# Editing a minibinder against a lipocalin-like protein

The surface this binder covers is a stretch of β-strands, where nonpolar side chains lie beside loops rich in acidic residues. It belongs to a lipocalin-like domain-containing protein from Flavobacteriaceae.

Target sequence: MKYYLIIACISFLTLTNCSLGDVDNSEPQVIRVLWHLKNVSGGVAGVDNDFNSGVIVWEFKDATSTLTVSNNNSNAAIEDGLNSGTYTYSIDDNSTGNDDYISIGPNEFGSIAITSNGNQLIIDQNKTSTGPAADGYIYTFDKSIIVEN

Starting binder, 72 residues: DEEIRRAFREFLRQEGIPARSEPRRYISAFERFRRFLERQGISARRLLRLHLLFEELFEYAYYDESFEERFQ

Folding the sequences together gives this model.
């Protein structure tokens, strides 16, 4: 009797839909989706470097097509993506393939994909809109979601 | 983008989550919405855009003016 589960769900929803939910909160509420750089691999030297969460954080604002980077890495000897700042970005979908490509300003930065049930973002500079490359870096990010008042 | 915003708002309505609800309800609803779309066969490209849009999706649903009409 699978309809009993559906009826139970609907009854539960109608109870919550009776406005027994949250009181109207006049304070601003903001959700931020933050991508923490966790690993950079590849390049000519074949690096494989990990970063702690919070050290390098990317945030996309799709409404304004802007990427904000907070980069607190102090080791200039390791590849760490972009310096702190705000960048314009765009995403170009190659209609002949399955990959998407992110550009930072006027320059293609790499292919971009989300994996791990939406919890991981990967930018791969060896997958380009004009074909594969060999000397690029692969950037792996983990997602966090922050509620701010 | 407008298509996804409307779909997420309709999903929230079916889940009984009105405008100005506790933000954590929207976060958990977004995860259920994402899984629903994956089961429906949404492309990897659309999933990428969905994740990049979540801050906007939240803002659109949280401040939805149609909720205010229901309480007047």
């Amino acid at each position: 009797m699978k309809y009993y589960l559906i009826i139970a769900c609907i009854s539960f929803l109608t109870l919550t839909n009776c406005s027994l939910g949250d009181v109207d909160n006049s304070e601003p509420q903001v959700i931020r989706v933050l991508w923490h750089l966790k690993n950079v691999s590849g390049g000519v030297a074949g690096v494989d470097n990990d970063f702690n969460s919070g050290v390098i954080v990317w945030e996309f604002k799709d409404a304004t097509s802007t990427l904000t980077v907070s980069n607190n890495n102090s080791n200039a000897a390791i590849e760490d993506g972009l310096n702190s700042g705000t960048y314009t970005y765009s995403i170009d979908d190659n209609s002949t393939g399955n990959d998407d490509y992110i550009s930072i300003g006027p320059n293609e930065f790499g292919s971009i994909a989300i994996t791990s049930n939406g919890n991981q973002l990967i930018i791969d500079q060896n997958k380009t809109s004009t074909g594969p490359a060999a000397d690029g870096y692969i950037y792996t990010f983990d997602k966090s979601i922050i509620v701010e008042n | 983008d407008e298509e996804i915003r409307r779909a997420f708002r309709e999903f929230l309505r079916q889940e009984g989550i009105p405008a100005r609800s506790e933000p954590r309800r929207y976060i958990s609803a977004f995860e259920r919405f994402r899984r629903f779309l994956e089961r429906q066969g949404i492309s990897a490209r659309r999933l990428l855009r969905l994740h990049l849009l979540f801050e906007e999706l939240f803002e659109y649903a949280y401040y939805d003016e149609s909720f205010e009409e229901r309480f007047q």

The starting binder met this surface mainly through its second and third helices. All structures and outcomes here were computed, with each design judged at its predicted interface, and none was measured.

## The edges of the interface

The first mutant changed R to D at position 34 and L to R at position 47, and was predicted to strengthen binding. Position 34, in helix 2, only grazed target N117 before and after, while position 47, in helix 3, made no lasting contact. The binder shifted, however: its R45 gained a hydrogen bond to the backbone of target D99, and its H51 replaced its E31 as the partner of target K143. The benefit may therefore have been indirect. Both edits were kept.

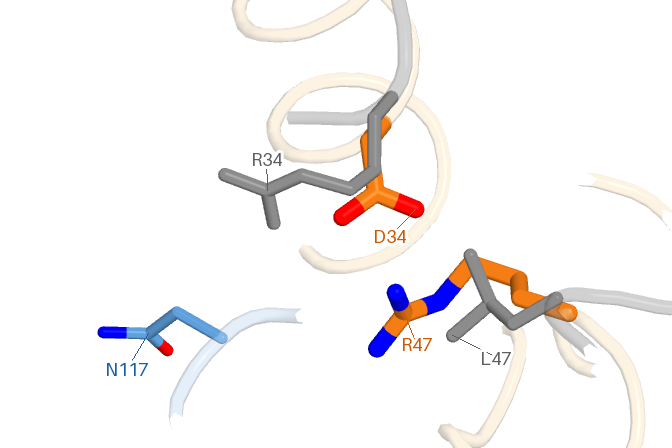
R to D at 34 and L to R at 47 with target N117, showing old side chains in gray, new ones in orange and target residues in blue. Here and below, any dashes link polar atoms that lie close in one sampled model; the discussion ignores those that don't recur across predictions.

Three edits in helix 3 followed: E to D at position 56, E to Y at position 59 and A to F at position 61. The calculation favored them. The shorter D56 kept a hydrogen bond to the backbone of target D62 and added one to that of A63. Y59 lay against target V30 and hydrogen-bonded to the backbone of I31, where the glutamate had hardly reached. F61 made no lasting contact. The credit could not be divided, and all three were carried forward.

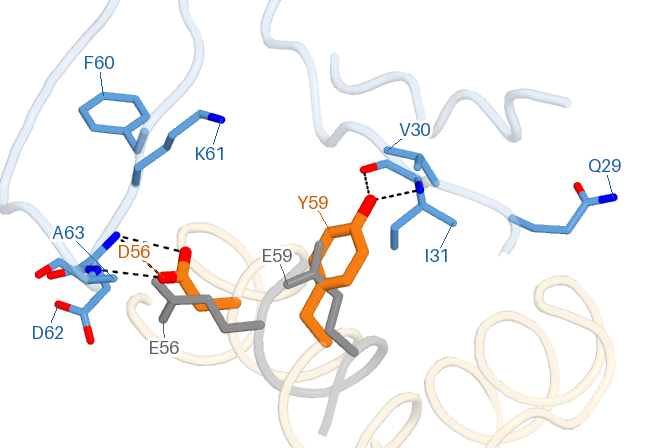
E to D at 56 and E to Y at 59, with target V30, I31, D62 and A63.

## The central helix and its neighbors

Changing L to F at position 52, E to F at position 55 and D to F at position 56 scored far below the best design so far. No reliable pose emerged. L52 had nestled among target W35, F60, I112 and L121, while E55 and D56 had bonded to the target backbone. Phenylalanine adds bulk and cannot form such side-chain hydrogen bonds, so crowding and lost bonds may both have contributed.

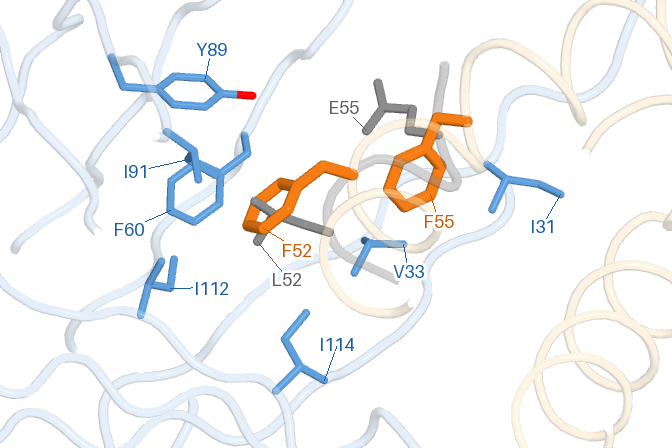
E to F at 55 and L to F at 52, with target V33, F60 and I112.

The next mutant, D to V at position 34, E to W at position 55 and Y to R at position 63, was strongly disfavored. W55 rested on target I31 and V33 but lacked the glutamate's hydrogen bond to the V33 backbone and its salt bridge to K61. Positions 34 and 63 lost only faint contacts, making 55 the likeliest cause.

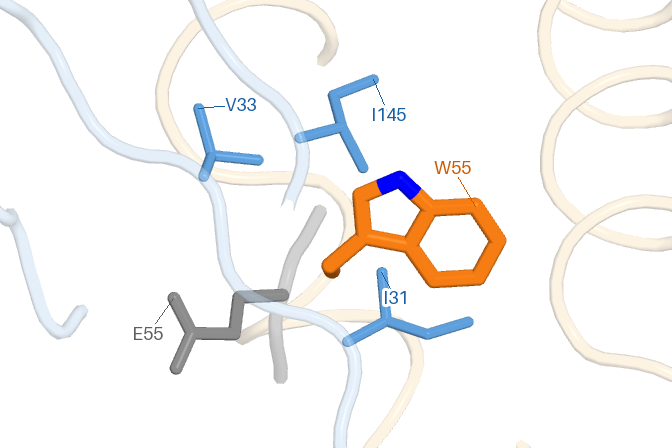
E to W at 55 with target I31, V33 and I145, the old binder laid onto the new pose.

E to S at position 22, D to I at position 56 and Y to E at position 63 were together predicted to weaken binding greatly. Loop position 22 and position 63 had little contact either way. I56 still touched target D62, but the backbone hydrogen bonds were gone, and binder E55 also let go of target V33.

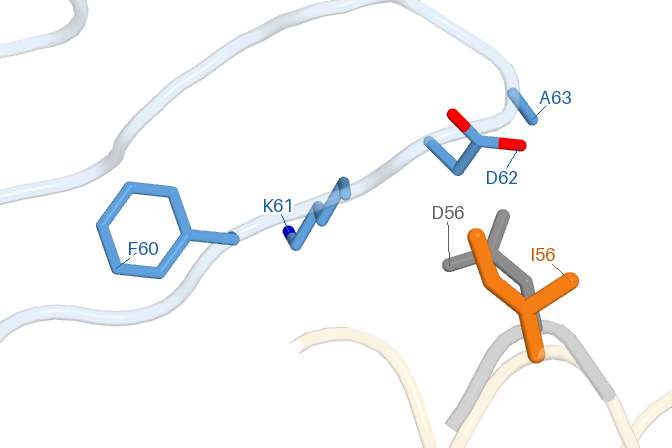
D to I at 56, with target K61, D62 and A63.

A mutant with P to L at position 23, F to I at position 30 and L to E at position 48 was computed to be highly unfavorable. It could not be placed with confidence. P23 had touched target Q29 and V147, and L48 had sat against target D100, I112 and A113. A glutamate there would plausibly be repelled by D100, though the other edits may have mattered too.

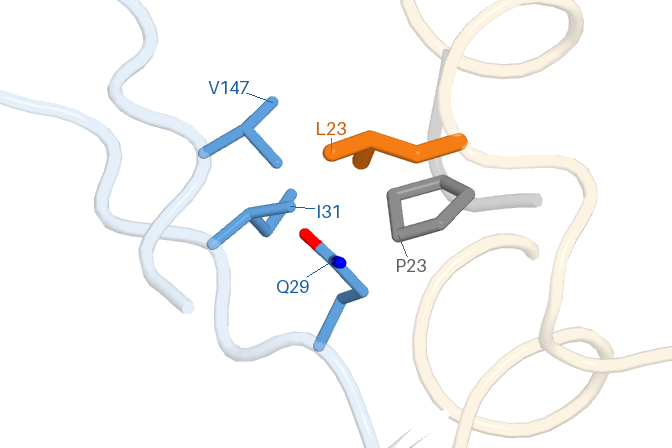
P to L at 23 with target Q29, I31 and V147, the variant laid onto the earlier design's pose.

## The acidic loop and the strands

R to I at position 45, on its own, scored far below the best design so far. The arginine, in helix 3, had formed a salt bridge with target D100 and hydrogen bonds to the backbone of G97, N98 and D99. Isoleucine merely leaned on N98, and binder R49 lost its salt bridge to target D93. This loop appears to need a long, positive hydrogen-bond donor.

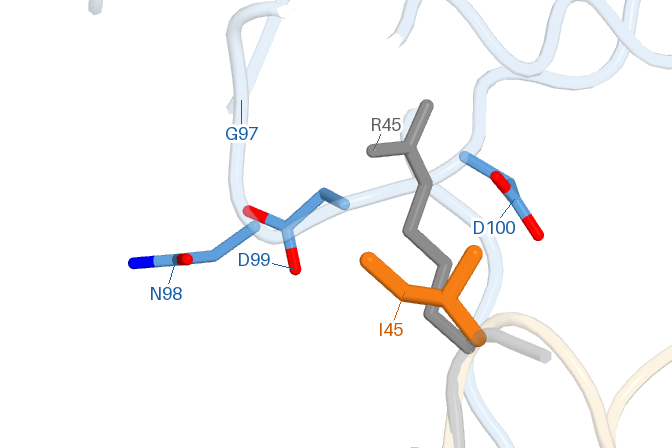
R to I at 45 with target G97, N98, D99 and D100, the old binder laid onto the new pose.

The calculation strongly disfavored the combination of L to A at position 53, F to H at position 58 and Y to F at position 59. Alanine scarcely reached target D62, which the leucine had covered, while H58 stayed on target I31. F59, lacking the tyrosine hydroxyl, lost both the bond to the I31 backbone and the contact with V30.

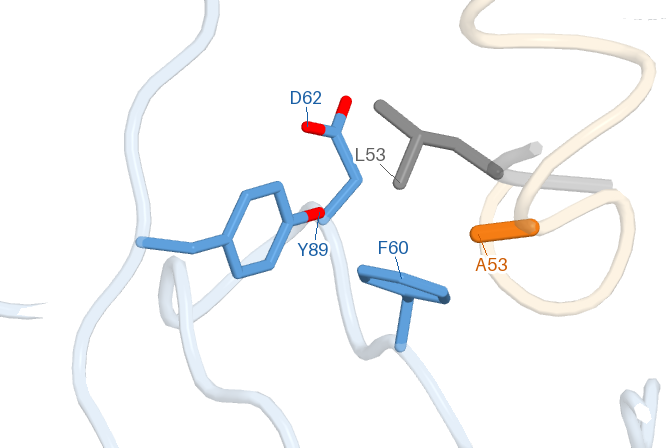
L to A at 53, with target F60, D62 and Y89.

I to V at position 27 with F to Y at position 58 was predicted to weaken binding. V27 kept target I145 and added I31, and Y58 stayed on I31, so these contacts do not explain the result. The pose moved, drawing binder L52 off target I112 and binder Y59 off target V30.

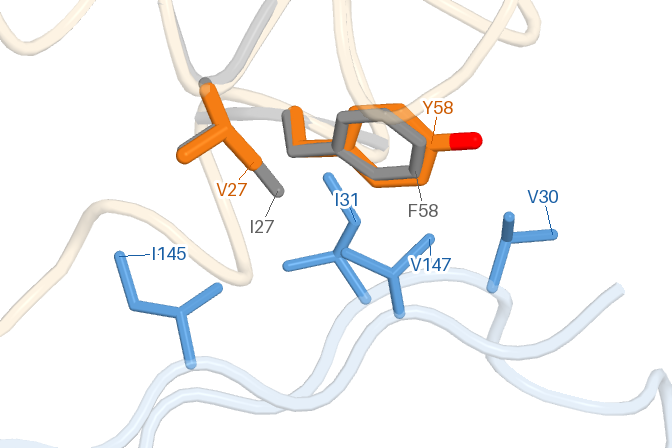
I to V at 27 and F to Y at 58 with target I31 and I145, the old binder laid onto the new pose.

The single edit E to N at position 55 was computed to be unfavorable. The shorter, neutral asparagine only brushed the target strand, giving up the V33 backbone bond and the K61 salt bridge. Glutamate's reach and charge seemed to outweigh the cost of lying near target E59.

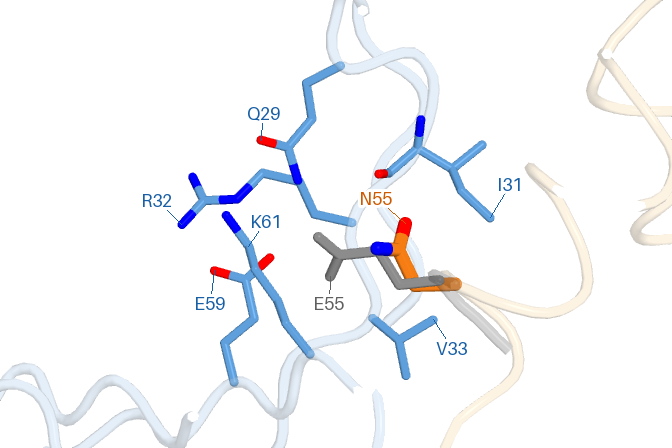
E to N at 55, with target R32, V33, E59 and K61.

## Helix 2 and the loops beside the strands

F to L at position 30 scored above the best design so far and was carried forward. Either residue only skimmed target K143, but the binder resettled. Its D34 and E38 gained hydrogen bonds to target N117, while its H51 lost one to the G118 backbone. The smaller side chain may have let helix 2 sit more closely.

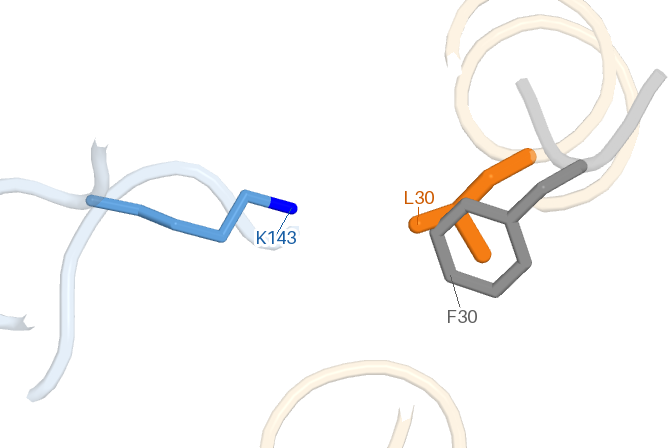
F to L at 30, with target K143.

L to M at position 53 left predicted binding essentially unchanged. Both similarly sized nonpolar side chains lay against target D62, and leucine was retained.

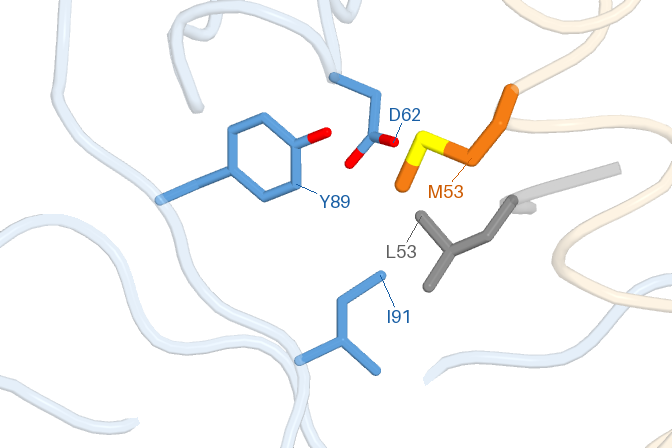
L to M at 53, with target D62, Y89 and I91.

D to Y at position 56 was predicted to weaken binding sharply. Tyrosine found no lasting contact, forfeiting the backbone bonds to target D62 and A63, and the shifted binder also lost its bonds to target N117. This isolated edit suggested that the loop suits a compact hydrogen-bond acceptor, despite the nearby negative charge.

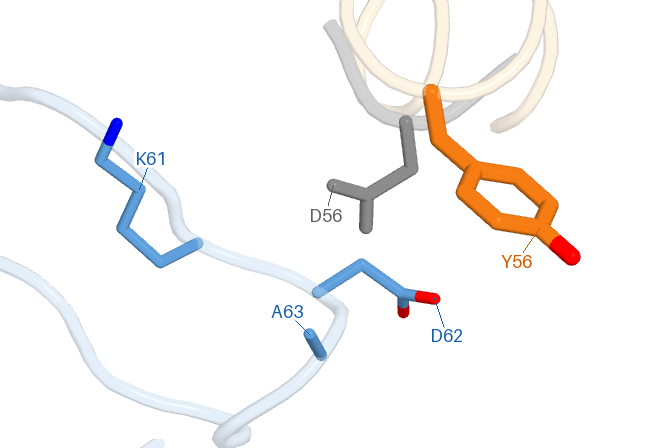
D to Y at 56, with target K61, D62 and A63.

Combining P to G at position 23, E to K at position 55 and Y to E at position 63 was heavily disfavored. The prediction gave no dependable pose. Lysine cannot accept a backbone hydrogen bond as E55 could, glycine removes the ring that touched target V147, and E63 puts an acid where tyrosine had met target E27. Any of these could have contributed.

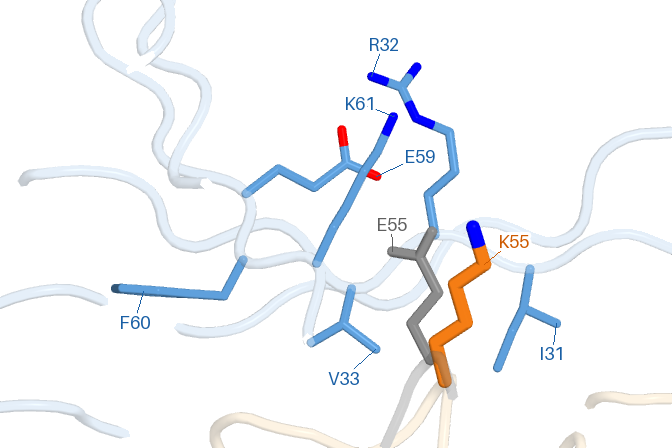
E to K at 55 with target R32, V33 and K61, the variant laid onto the earlier design's pose.

## The acidic loop and the hydrophobic pocket

E to K at position 38 and R to K at position 45 together scored below the best design so far. K38 still bonded to target N117, although binder D34 no longer did. K45 kept the salt bridge to target D100 and the D99 backbone bond, but lost the bonds to S95 and G97. Charge alone may not replace arginine's branched array of donors.

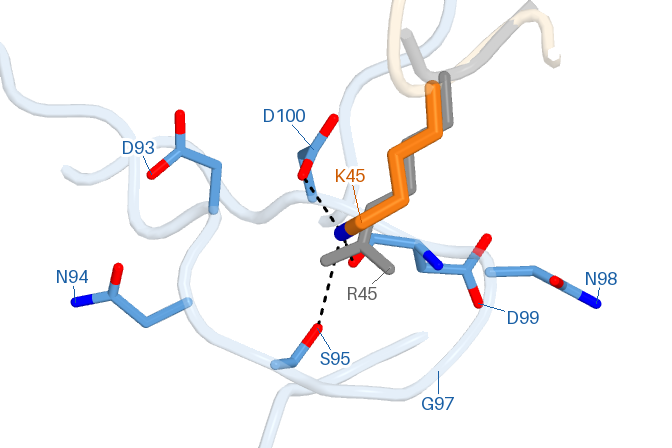
R to K at 45, with target S95, G97, D99 and D100.

R to N at position 35, R to I at position 45 and Y to H at position 59 were computed to be unfavorable as a set. Position 35 stayed at the fringe of target N117. I45 again touched only target N98, and H59 traded the I31 backbone bond for contact with target E27.

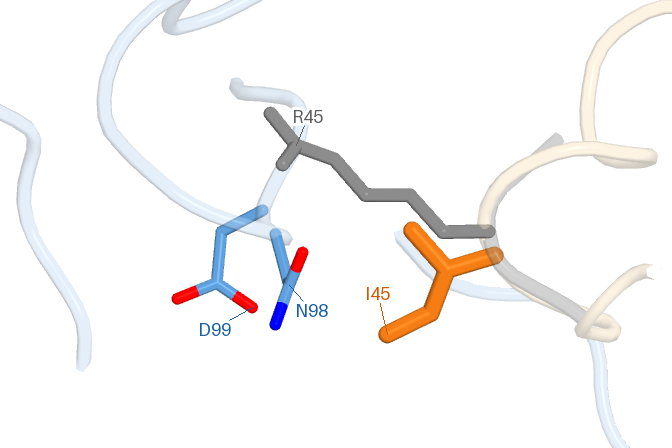
R to I at 45 with target N98 and D99, the old binder laid onto the new pose.

L to F at position 52, made alone, was predicted to weaken binding substantially. Phenylalanine kept target F60, I112 and L121 and also reached W35, Y89 and I91. Yet the binder moved, losing its hold on target V147 and its hydrogen bonds to N117. The ring probably overfilled the pocket, showing that more contact need not mean a better fit.

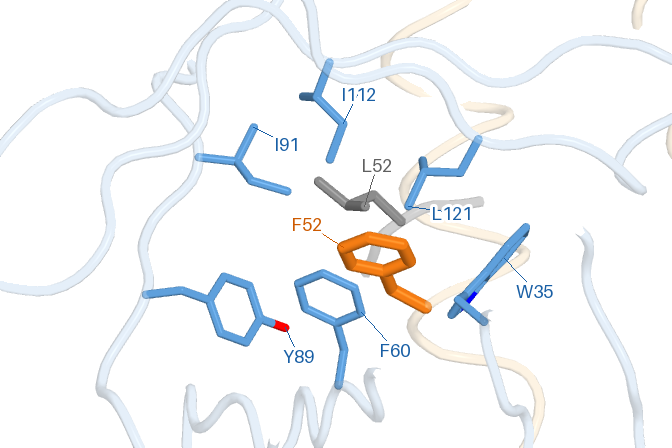
L to F at 52, with target W35, F60, Y89, I91, I112 and L121.

## The whole interface

The best design overall combined the first two mutants with F to L at position 30. It scored far above the start, with a confidently predicted interface.

Final binder: DEEIRRAFREFLRQEGIPARSEPRRYISALERFDRFLERQGISARRRLRLHLLFEDLFYYFYYDESFEERFQ

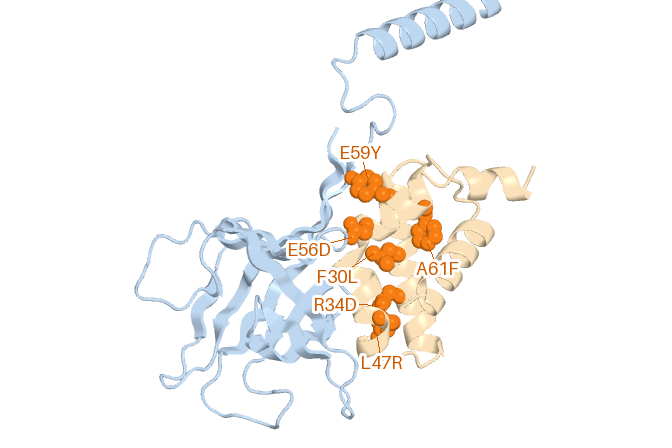
The final complex, with the target in pale blue, the binder in pale orange and side chains that differ from the start as orange spheres.

The predictions favor a binder with well-fitted nonpolar side chains held between polar anchors. Leucine suits position 52, in the pocket of target F60, I112 and L121, and leucine or methionine suits 53. Binder P23, I27, L48, F54 and F58 cover the neighboring nonpolar surface, though none was tested alone. Leucine is preferred to phenylalanine at 30, apparently because it helps binder D34 and E38 reach target N117.

The best-supported anchors are arginine at 45 for the target's D100 loop, glutamate at 55 for its V33 backbone, and aspartate at 56 for its D62 and A63 backbone. Tyrosine at 59, bonding to target I31, also looks useful, on evidence from combined edits only. The calculations argue against enlarging 52 to an aromatic ring, shortening the side chain at 55, or trading these anchors for hydrophobic bulk.